# A nanobody against an S24 family peptidase

The surface that the binder covered on its target, an S24 family peptidase from Paraburkholderia, was built mostly from strands and the loops between them, with a helix at one side. It offered hydrophobic side chains to rest against, acidic groups to pair with, and exposed backbone for hydrogen bonding.

Target sequence: MTERYLSFPMPNNDMRPRIKAGEAVIYDTQGGAEPGDDVVIELVDGGFIVRELIARTDDGFRLKSYAPSAVGALPTARVAAVYPVVARARPAFMKEIEANQGVQS

Starting nanobody (VHH): QVQLVESGGGLVRPGGSLRLSCAASGSTFGIPTMGWYRQAPGKQRELVARITIHGTINYADSVKGRFTISRDNAKNAVYLQMNSLKPEDTAVYYCNAALGFYDEKEYWGQGTQVTVSS

Computed backbone of the complex, before any changes:
């Protein structure tokens, strides 16, 4: 039912130059995230953010952005899930894959 | 550019039911968060329900137990089953799609009128 790998366009430049706004962020909905991974974080309020996972702590996650470069903490209570990013892709590539499968945007 | 097409609004008596539907087009990706907001005359637009592509759901307190949100990820469609409708539910209901949280990249439908009246 649920696809293992999902994607969405990166909504901002917070992770630039690693992931640029508009690039496809492809993440593993079934995989475990490890320190050093870029991650998609699903929040309990229905929001999504993309950061680098620095560490899991007793009460949350230490997370890094790149533009600006900053490390912050996110309490466990705010997090619904953490998914590892497995790839980034050009929007044109994603359109090509969709076209080959007969899906129109 | 995501375009949202809504349907299912109308006039219903108190205690009745309606099902709203909204389909998104123009996206090559599953939309991370979809939902419904409503606005009654003279009031601020308020959240009714939202659901993520992973199934995390939030409801406004005023509709819990009466409304059920669901989605079809393959169609990028979201549905709102509204049961036990009250006159206070009368409003224009707007479909919403959010491609990124904490940004202004969200999309709105034109709205569909729901009227609950004797």
């Amino acid at each position: 039912m649920t696809e293992r790998y999902l994607s969405f366009p990166m909504p901002n430049n917070d992770m630039r130059p690693r992931i640029k706004a508009g690039e496809a962020v492809i993440y593993d909905t079934q995989g475990g995230a490890e320190p050093g991974d870029d991650v998609v974080i699903e929040l309990v309020d229905g929001g999504f953010i993309v950061r680098e996972l620095i560490a899991r702590t007793d009460d949350g996650f230490r997370l890094k952005s790149y533009a600006p470069s900053a490390v912050g903490a996110l309490p466990t209570a705010r997090v619904a899930a953490v998914y590892p990013v497995v790839a980034r892709a050009r929007p044109a590539f994603m359109k090509e894959i969709e076209a080959n499968q007969g899906v129109q945007s | 550019q995501v375009q949202l097409v809504e349907s299912g609004g109308g006039l219903v008596r108190p205690g009745g039911s309606l099902r709203l539907s909204c389909a998104a087009s123009g996206s090559t990706f599953g939309i991370p968060t979809m939902g419904w907001y409503r606005q009654a005359p003279g009031k601020q637009r308020e959240l009714v329900a939202r659901i993520t592509i992973h199934g995390t759901i939030n409801y406004a307190d005023s509709v819990k137990g009466r409304f059920t949100i669901s989605r079809d990820n393959a169609k990028n469609a979201v549905y709102l089953q509204m049961n036990s409708l009250k006159p206070e539910d009368t409003a224009v209901y707007y479909c919403n799609a959010a491609l990124g949280f904490y940004d202004e990249k969200e999309y709105w439908g034109q709205g569909t009128q729901v009227t609950v009246s004797s």

Residues are numbered sequentially along each chain, without an antibody numbering scheme. The complexes were all modelled, and every binding outcome is a prediction drawn from them, with nothing measured.

At the start, the binder's CDR1 lay over the target's S7, F8 and P9. CDR2 hydrogen-bonded to the target's Y27, E42 and the backbone of V44 and D45, while CDR3 met the stretch from D45 to I49. Each trial made substitutions in the working design, the best binder up to that point, and was compared with it.

## The acidic edge and the hydrophobic patch

Trial 1 changed T to I at position 56 and Y to F at position 102. The binder's T56 had hydrogen-bonded to the target's E42, and its Y102 had rested against the target's I49. My read on this pair was a probable loss in predicted affinity. The variant could not be placed confidently on the target. Both substitutions removed a hydroxyl, and the one facing E42 was the more obvious loss, although neither was tested alone.

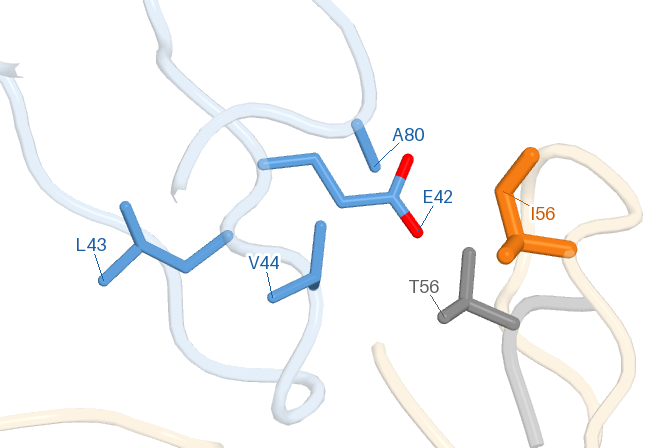
T to I at binder position 56 near the target's E42, L43 and V44, with the old side chain gray, the new one orange and target residues blue. Here and below, any dashes link polar atoms that lie close in one sampled model; the text goes by what most predictions agree on, which may be fewer bonds.

Trial 2 changed F to W at position 29 in CDR1, where the phenyl ring had nestled among the target's S7, F8, P9, A24 and M94. Predicted binding deteriorated, and no reliable pose emerged. The larger indole may have been hard to accommodate with the rest of the binder as it then stood.

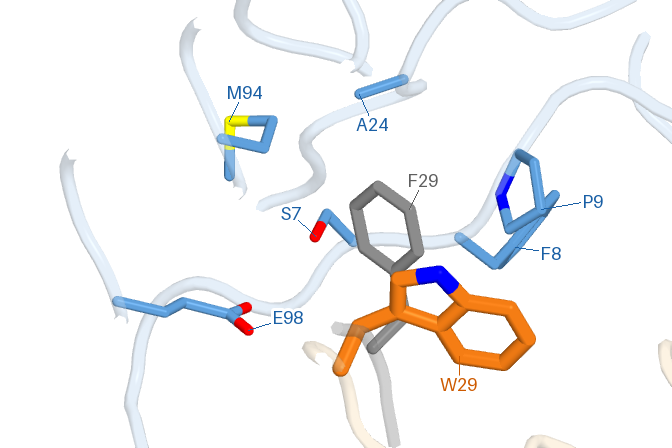
F to W at position 29, among the target's S7, F8, P9, A24 and M94.

Trial 3 combined G to R at position 26, T to Y at position 33, N to L at position 58 and D to E at position 103. The binder's T33 and N58 had hydrogen-bonded to the target backbone at G46 and V44 respectively, with N58 also leaning on D45. Its G26 had no lasting contact, and its D103 only grazed the target's P11 and N12. This binder was predicted to stick less well than the working design, and its placement was uncertain. Replacing small polar groups beside the target backbone could have been costly, but the blame could not be divided.

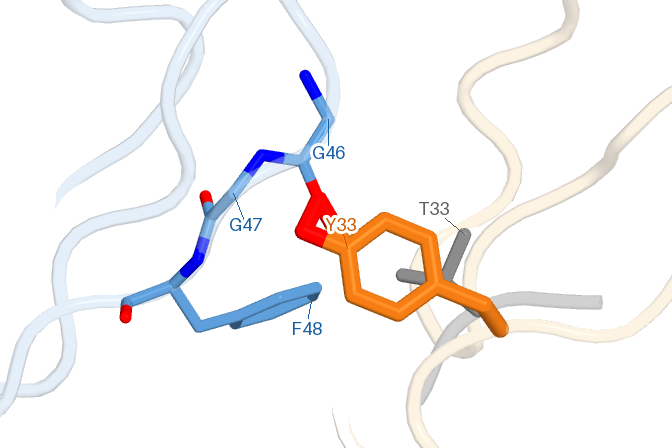
T to Y at position 33, beside the target's G46, G47 and F48.

Trial 4 changed I to W at position 53, a CDR2 residue that had lain against the target's L6. In silico, the substitution lowered affinity. The model found no convincing arrangement, perhaps because a broad, rigid ring fitted poorly where a compact aliphatic side chain had met leucine.

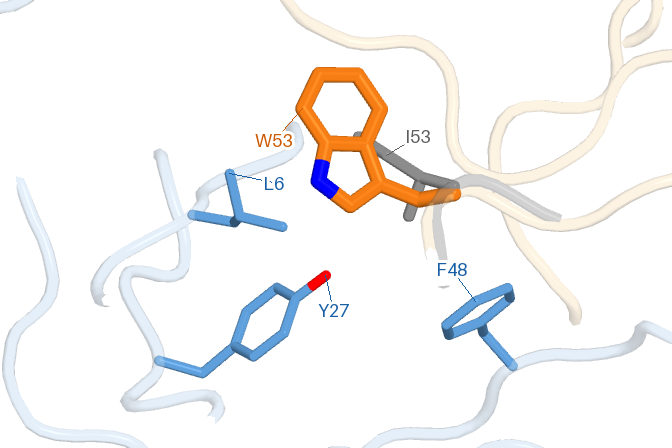
I to W at position 53, laid onto the earlier design's pose near the target's L6, Y27 and F48.

## CDR1 and the strand from S7 to P9

Trial 5 changed F to S at position 29, taking away the ring that had covered the target's S7 to P9, A24 and M94. I read the prediction as a probable loss in affinity. The complex was poorly defined. Serine offers very little nonpolar surface, so it presumably left this patch uncovered.

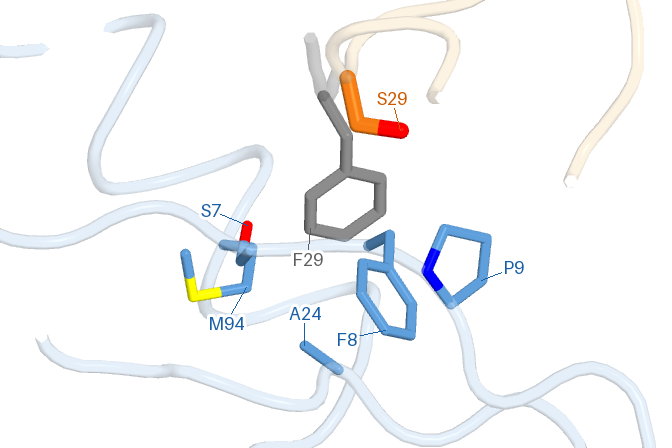
F to S at position 29, facing the target's S7, F8, P9, A24 and M94.

Trial 6 paired F to W at position 29 with N to R at position 58. The old residues had contacted the target's patch around F8 and its V44–D45 loop, respectively. Modelled binding worsened, again without a dependable pose. An arginine near acidic D45 might have seemed attractive, but it did not rescue the tryptophan variant.

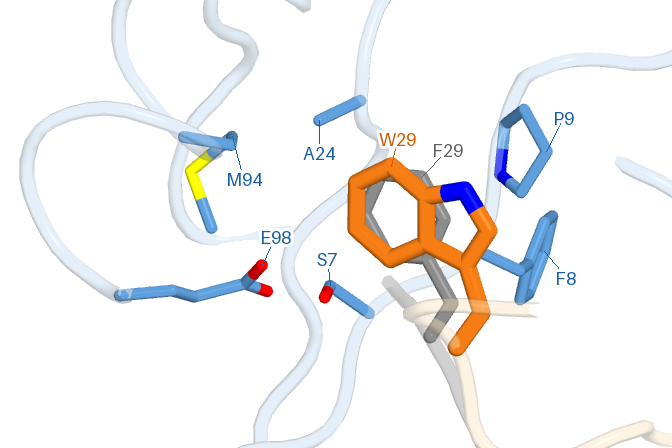
F to W at position 29, with the target's S7, F8, P9, A24, M94 and E98.

Trial 7 changed G to D at position 26 and F to M at position 29. The glycine had no regular partner, whereas the phenylalanine had filled the target's patch between F8 and M94. The resulting binder was expected to hold the target less well than the working design, and it settled into no clear position. Methionine is hydrophobic, but its flexible chain may have been a poor stand-in for a flat ring.

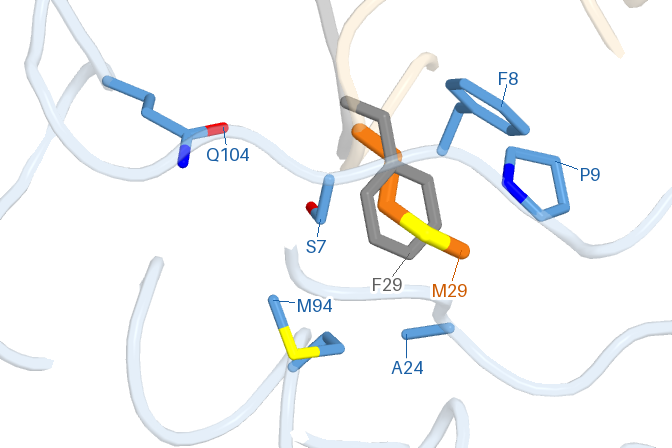
F to M at position 29, near the target's S7, F8, P9, A24 and M94.

Trial 8 again changed F to M at position 29, in the same target patch, now with G to R at position 26, which had made no consistent contact. Computed affinity fell, and the pose remained unresolved. Since opposite charges at position 26 gave the same result, the shared methionine or the loss of glycine's backbone freedom seemed a likelier cause than charge.

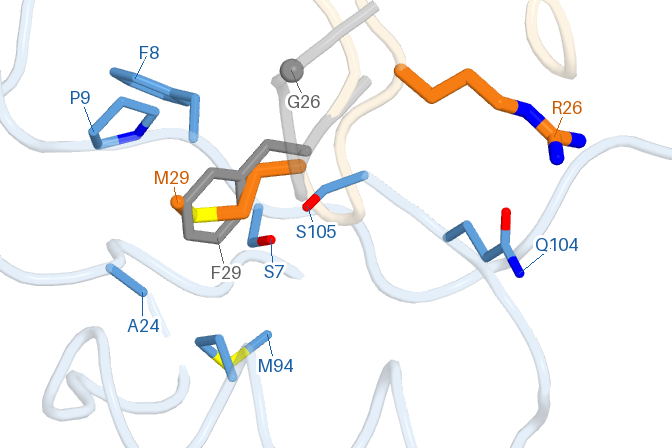
F to M at position 29 and G to R at position 26, with the target's F8, P9, M94, Q104 and S105.

## The rim and the stretch from E42 to I49

Trial 9 changed S to D at position 27 and Y to F at position 102. The serine had no stable contact, and the tyrosine had leaned on the target's I49. My reading was that predicted affinity probably dropped. No trustworthy complex was obtained. Phenylalanine should still suit an isoleucine neighbour, so the known contacts did not explain the result.

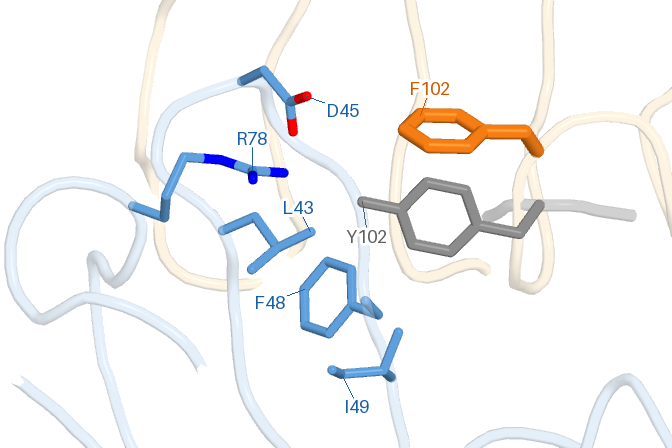
Y to F at position 102, near the target's L43, D45, F48, I49 and R78.

Trial 10 changed N to R at position 58 on its own. The asparagine had hydrogen-bonded to the backbone of the target's V44 and touched D45. Binding was predicted to deteriorate, and the model could not settle on a pose. A long side chain probably fitted poorly against this loop, despite its complementary charge.

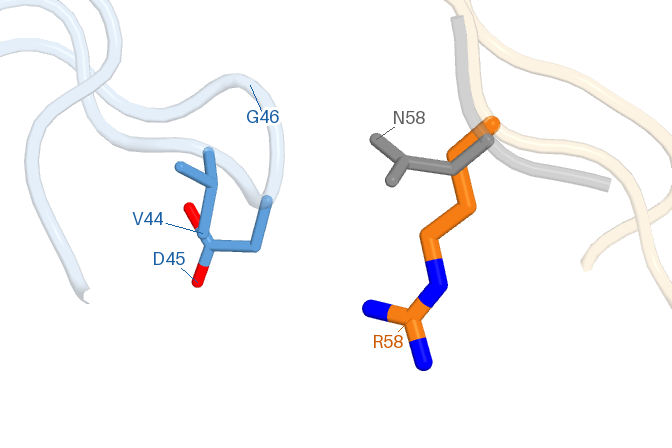
N to R at position 58, beside the target's V44, D45 and G46.

Trial 11 changed G to N at position 26 and T to M at position 52. The glycine had no persistent partner, but the threonine had hydrogen-bonded to the target's E42 while tucked against G46 and F48. In the model, this binder stuck less well than the working design and lacked a well-defined orientation. Methionine could not replace the hydroxyl and may have crowded the site, though position 26 might also have contributed.

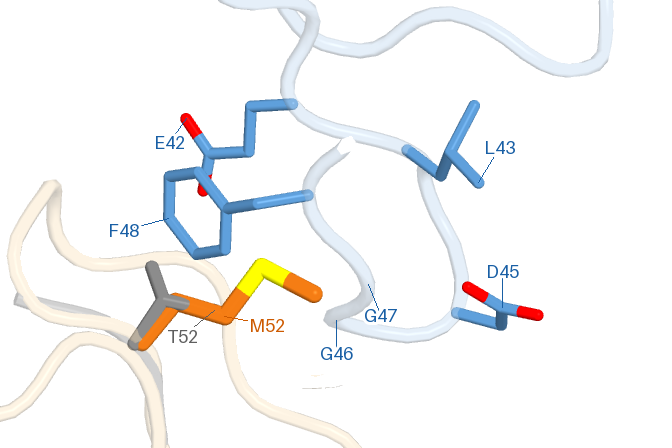
T to M at position 52, laid onto the earlier design's pose near the target's E42, G46, G47 and F48.

Trial 12 changed T to K at position 28, which had only brushed the target's K95 and E98. In silico, affinity declined, and the binder's placement became doubtful. Repulsion from K95 was possible, but so was attraction to E98, and such faint contacts gave no clear explanation.

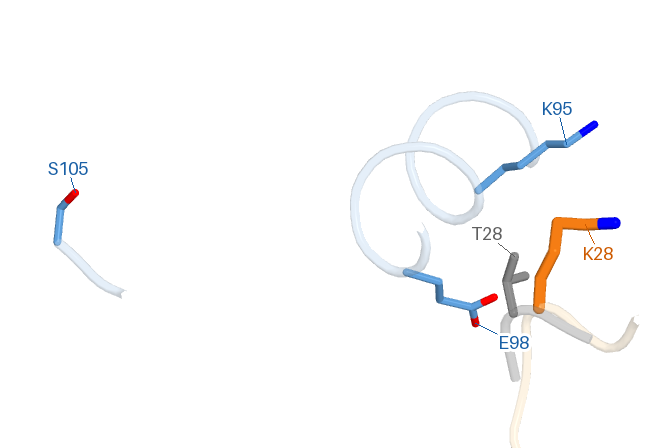
T to K at position 28, near the target's K95, E98 and S105.

## CDR3 and the surface between P11 and F48

Trial 13 changed T to D at position 56 and G to H at position 100. The threonine had hydrogen-bonded to the target's E42, and the glycine had just reached its P11. I took the prediction as a probable loss of affinity. No credible pose was found. Aspartate would have set one negative charge against another, and, like isoleucine earlier, it lacked the hydroxyl. The histidine's share was unknown.

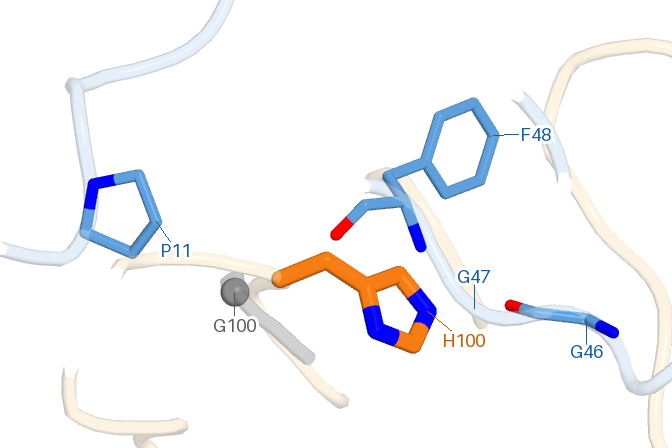
G to H at position 100, laid onto the earlier design's pose near the target's P11, G46, G47 and F48.

Trial 14 changed D to G at position 103, where the aspartate had skimmed the target's P11 and N12. Predicted binding improved, and this variant became the working design. The glycine made no lasting contact with the target, so direct contacts did not account for the gain. Removing an unpaired charge, or letting CDR3 bend more freely, may have helped.

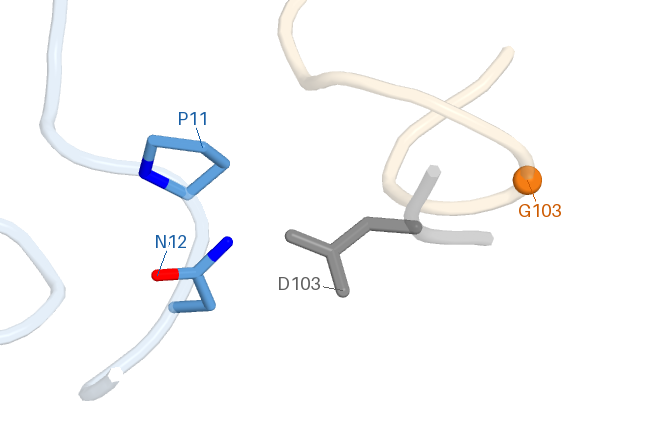
D to G at position 103, near the target's P11 and N12.

Trial 15 changed N to K at position 58 and E to S at position 104. The asparagine had bonded to the target's V44 backbone and touched D45, while the glutamate had hydrogen-bonded to the target's N12. This binder was predicted to stick far less well than the working design, which was kept. Its pose was unreliable. Lysine may have shared arginine's difficulty at position 58, and serine was probably too short to reach N12, but the effects were not separated.

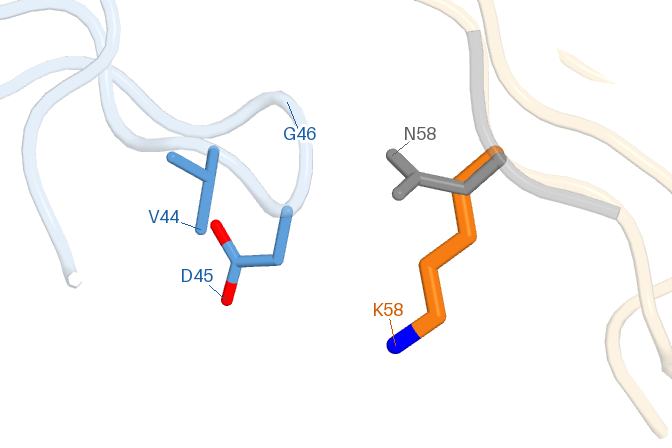
N to K at position 58, beside the target's V44, D45 and G46.

## The surface around F8, F48 and Y83

Trial 16 combined F to W at position 29, P to M at position 32, A to R at position 98 and G to I at position 100. The binder's F29 had occupied the target patch from S7 to P9, A24 and M94, and its P32 had rested on the target's F8 and F48. Its A98 had no regular contact, and its G100 grazed the target's P11. In silico, the set raised affinity, and all four substitutions entered the working design.

The pose shifted. The binder's W29 kept the old contacts, reached the target's P91, and hydrogen-bonded to both the side chain and backbone of S7. M32 still covered the target's F8 and F48, I100 lay against F8, P11 and F48, and R98 lightly touched D45 to G47. Elsewhere, the binder's H54 gained a hydrogen bond to E42, Y102 met A21, F101 moved from I49 to P9, and N58 left D45.

Fuller coverage of the target's aromatic rings plausibly helped, though no single substitution could be credited. Tryptophan had been unfavorable alone, so its fit probably depended on the altered loops or the new pose.

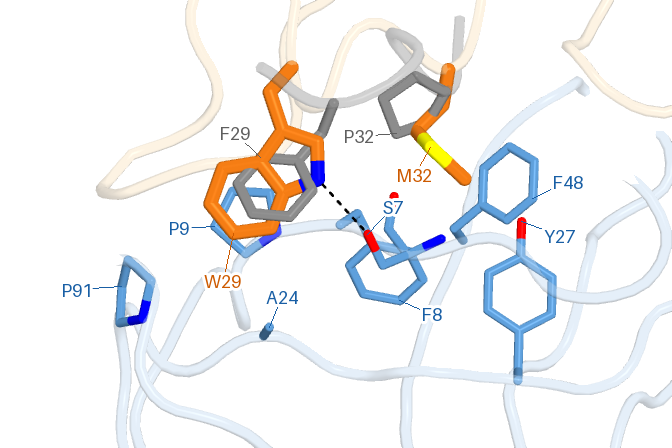
F to W at position 29 and P to M at position 32, with the target's S7, F8, P9, A24, F48 and P91.

Trial 17 changed H to V at position 54 and F to G at position 101. The histidine had hydrogen-bonded to the target's Y27 and E42 and pressed against F48 and Y83. The phenylalanine had rested on the target's P9. My read on this pair was a large gain in predicted affinity, and both substitutions were kept.

The binder's V54 sat against the target's T29 and Y83, and G101 formed a backbone-to-backbone hydrogen bond with the target's F48. The binder's R50 gained a bond to the V44 backbone as N58 lost its own, Y102 returned from A21 to I49, and T52 no longer pressed against E42 but still hydrogen-bonded to it. Smaller residues may have let the loops seat more closely, outweighing the histidine's lost bonds. Which substitution mattered more was not resolved.

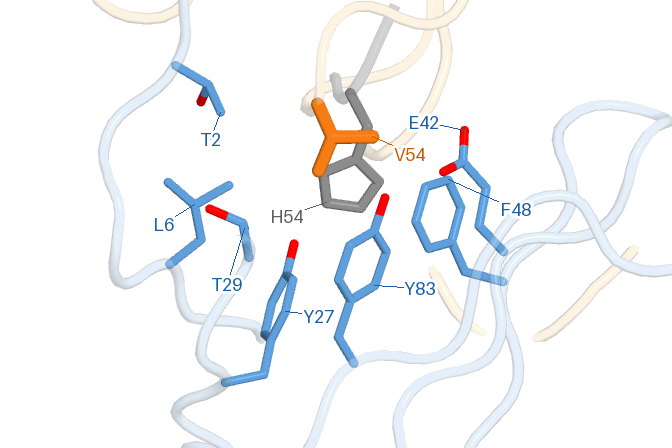
H to V at position 54, near the target's Y27, T29, E42, F48 and Y83.

## What the predictions favored on this surface

The best design overall came from trial 17, carrying the substitutions of trials 14, 16 and 17. It was predicted to bind far better than the start, with a confidently modelled interface.

Final sequence: QVQLVESGGGLVRPGGSLRLSCAASGSTWGIMTMGWYRQAPGKQRELVARITIVGTINYADSVKGRFTISRDNAKNAVYLQMNSLKPEDTAVYYCNARLIGYGEKEYWGQGTQVTVSS

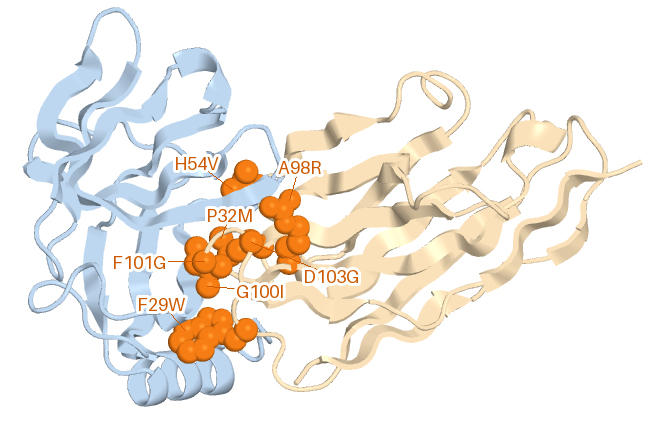
The whole final complex, with the target pale blue, the binder pale orange and the side chains that differ from the start as orange spheres.

The predictions favored hydrophobic cover over the target's F8, P9 and F48, supplied by the binder's W29, M32 and I100. Position 29 appeared to need an aromatic ring, with tryptophan favored only alongside other changes. Compact aliphatic residues suited position 53, against the target's L6, and position 54, against T29 and Y83, while the binder's Y102 covered I49.

Along the acidic edge, the favored design kept threonines at positions 52 and 56 for the target's E42, and at 33 for the G46 backbone. The binder's R50 bonded to the backbone of V44 and D45, and R98 formed a salt bridge with D45 in the final model. In CDR3, glycine was favored at position 103 and, together with V54, at position 101, where the backbone paired with the target's F48.

The predictions argued against serine at position 29, tryptophan at 53, lysine at 28 and arginine at 58. Less directly, since they came in combinations, they also disfavored methionine at 29 and replacing G26, Y102, E104 or the hydrogen-bonding threonines.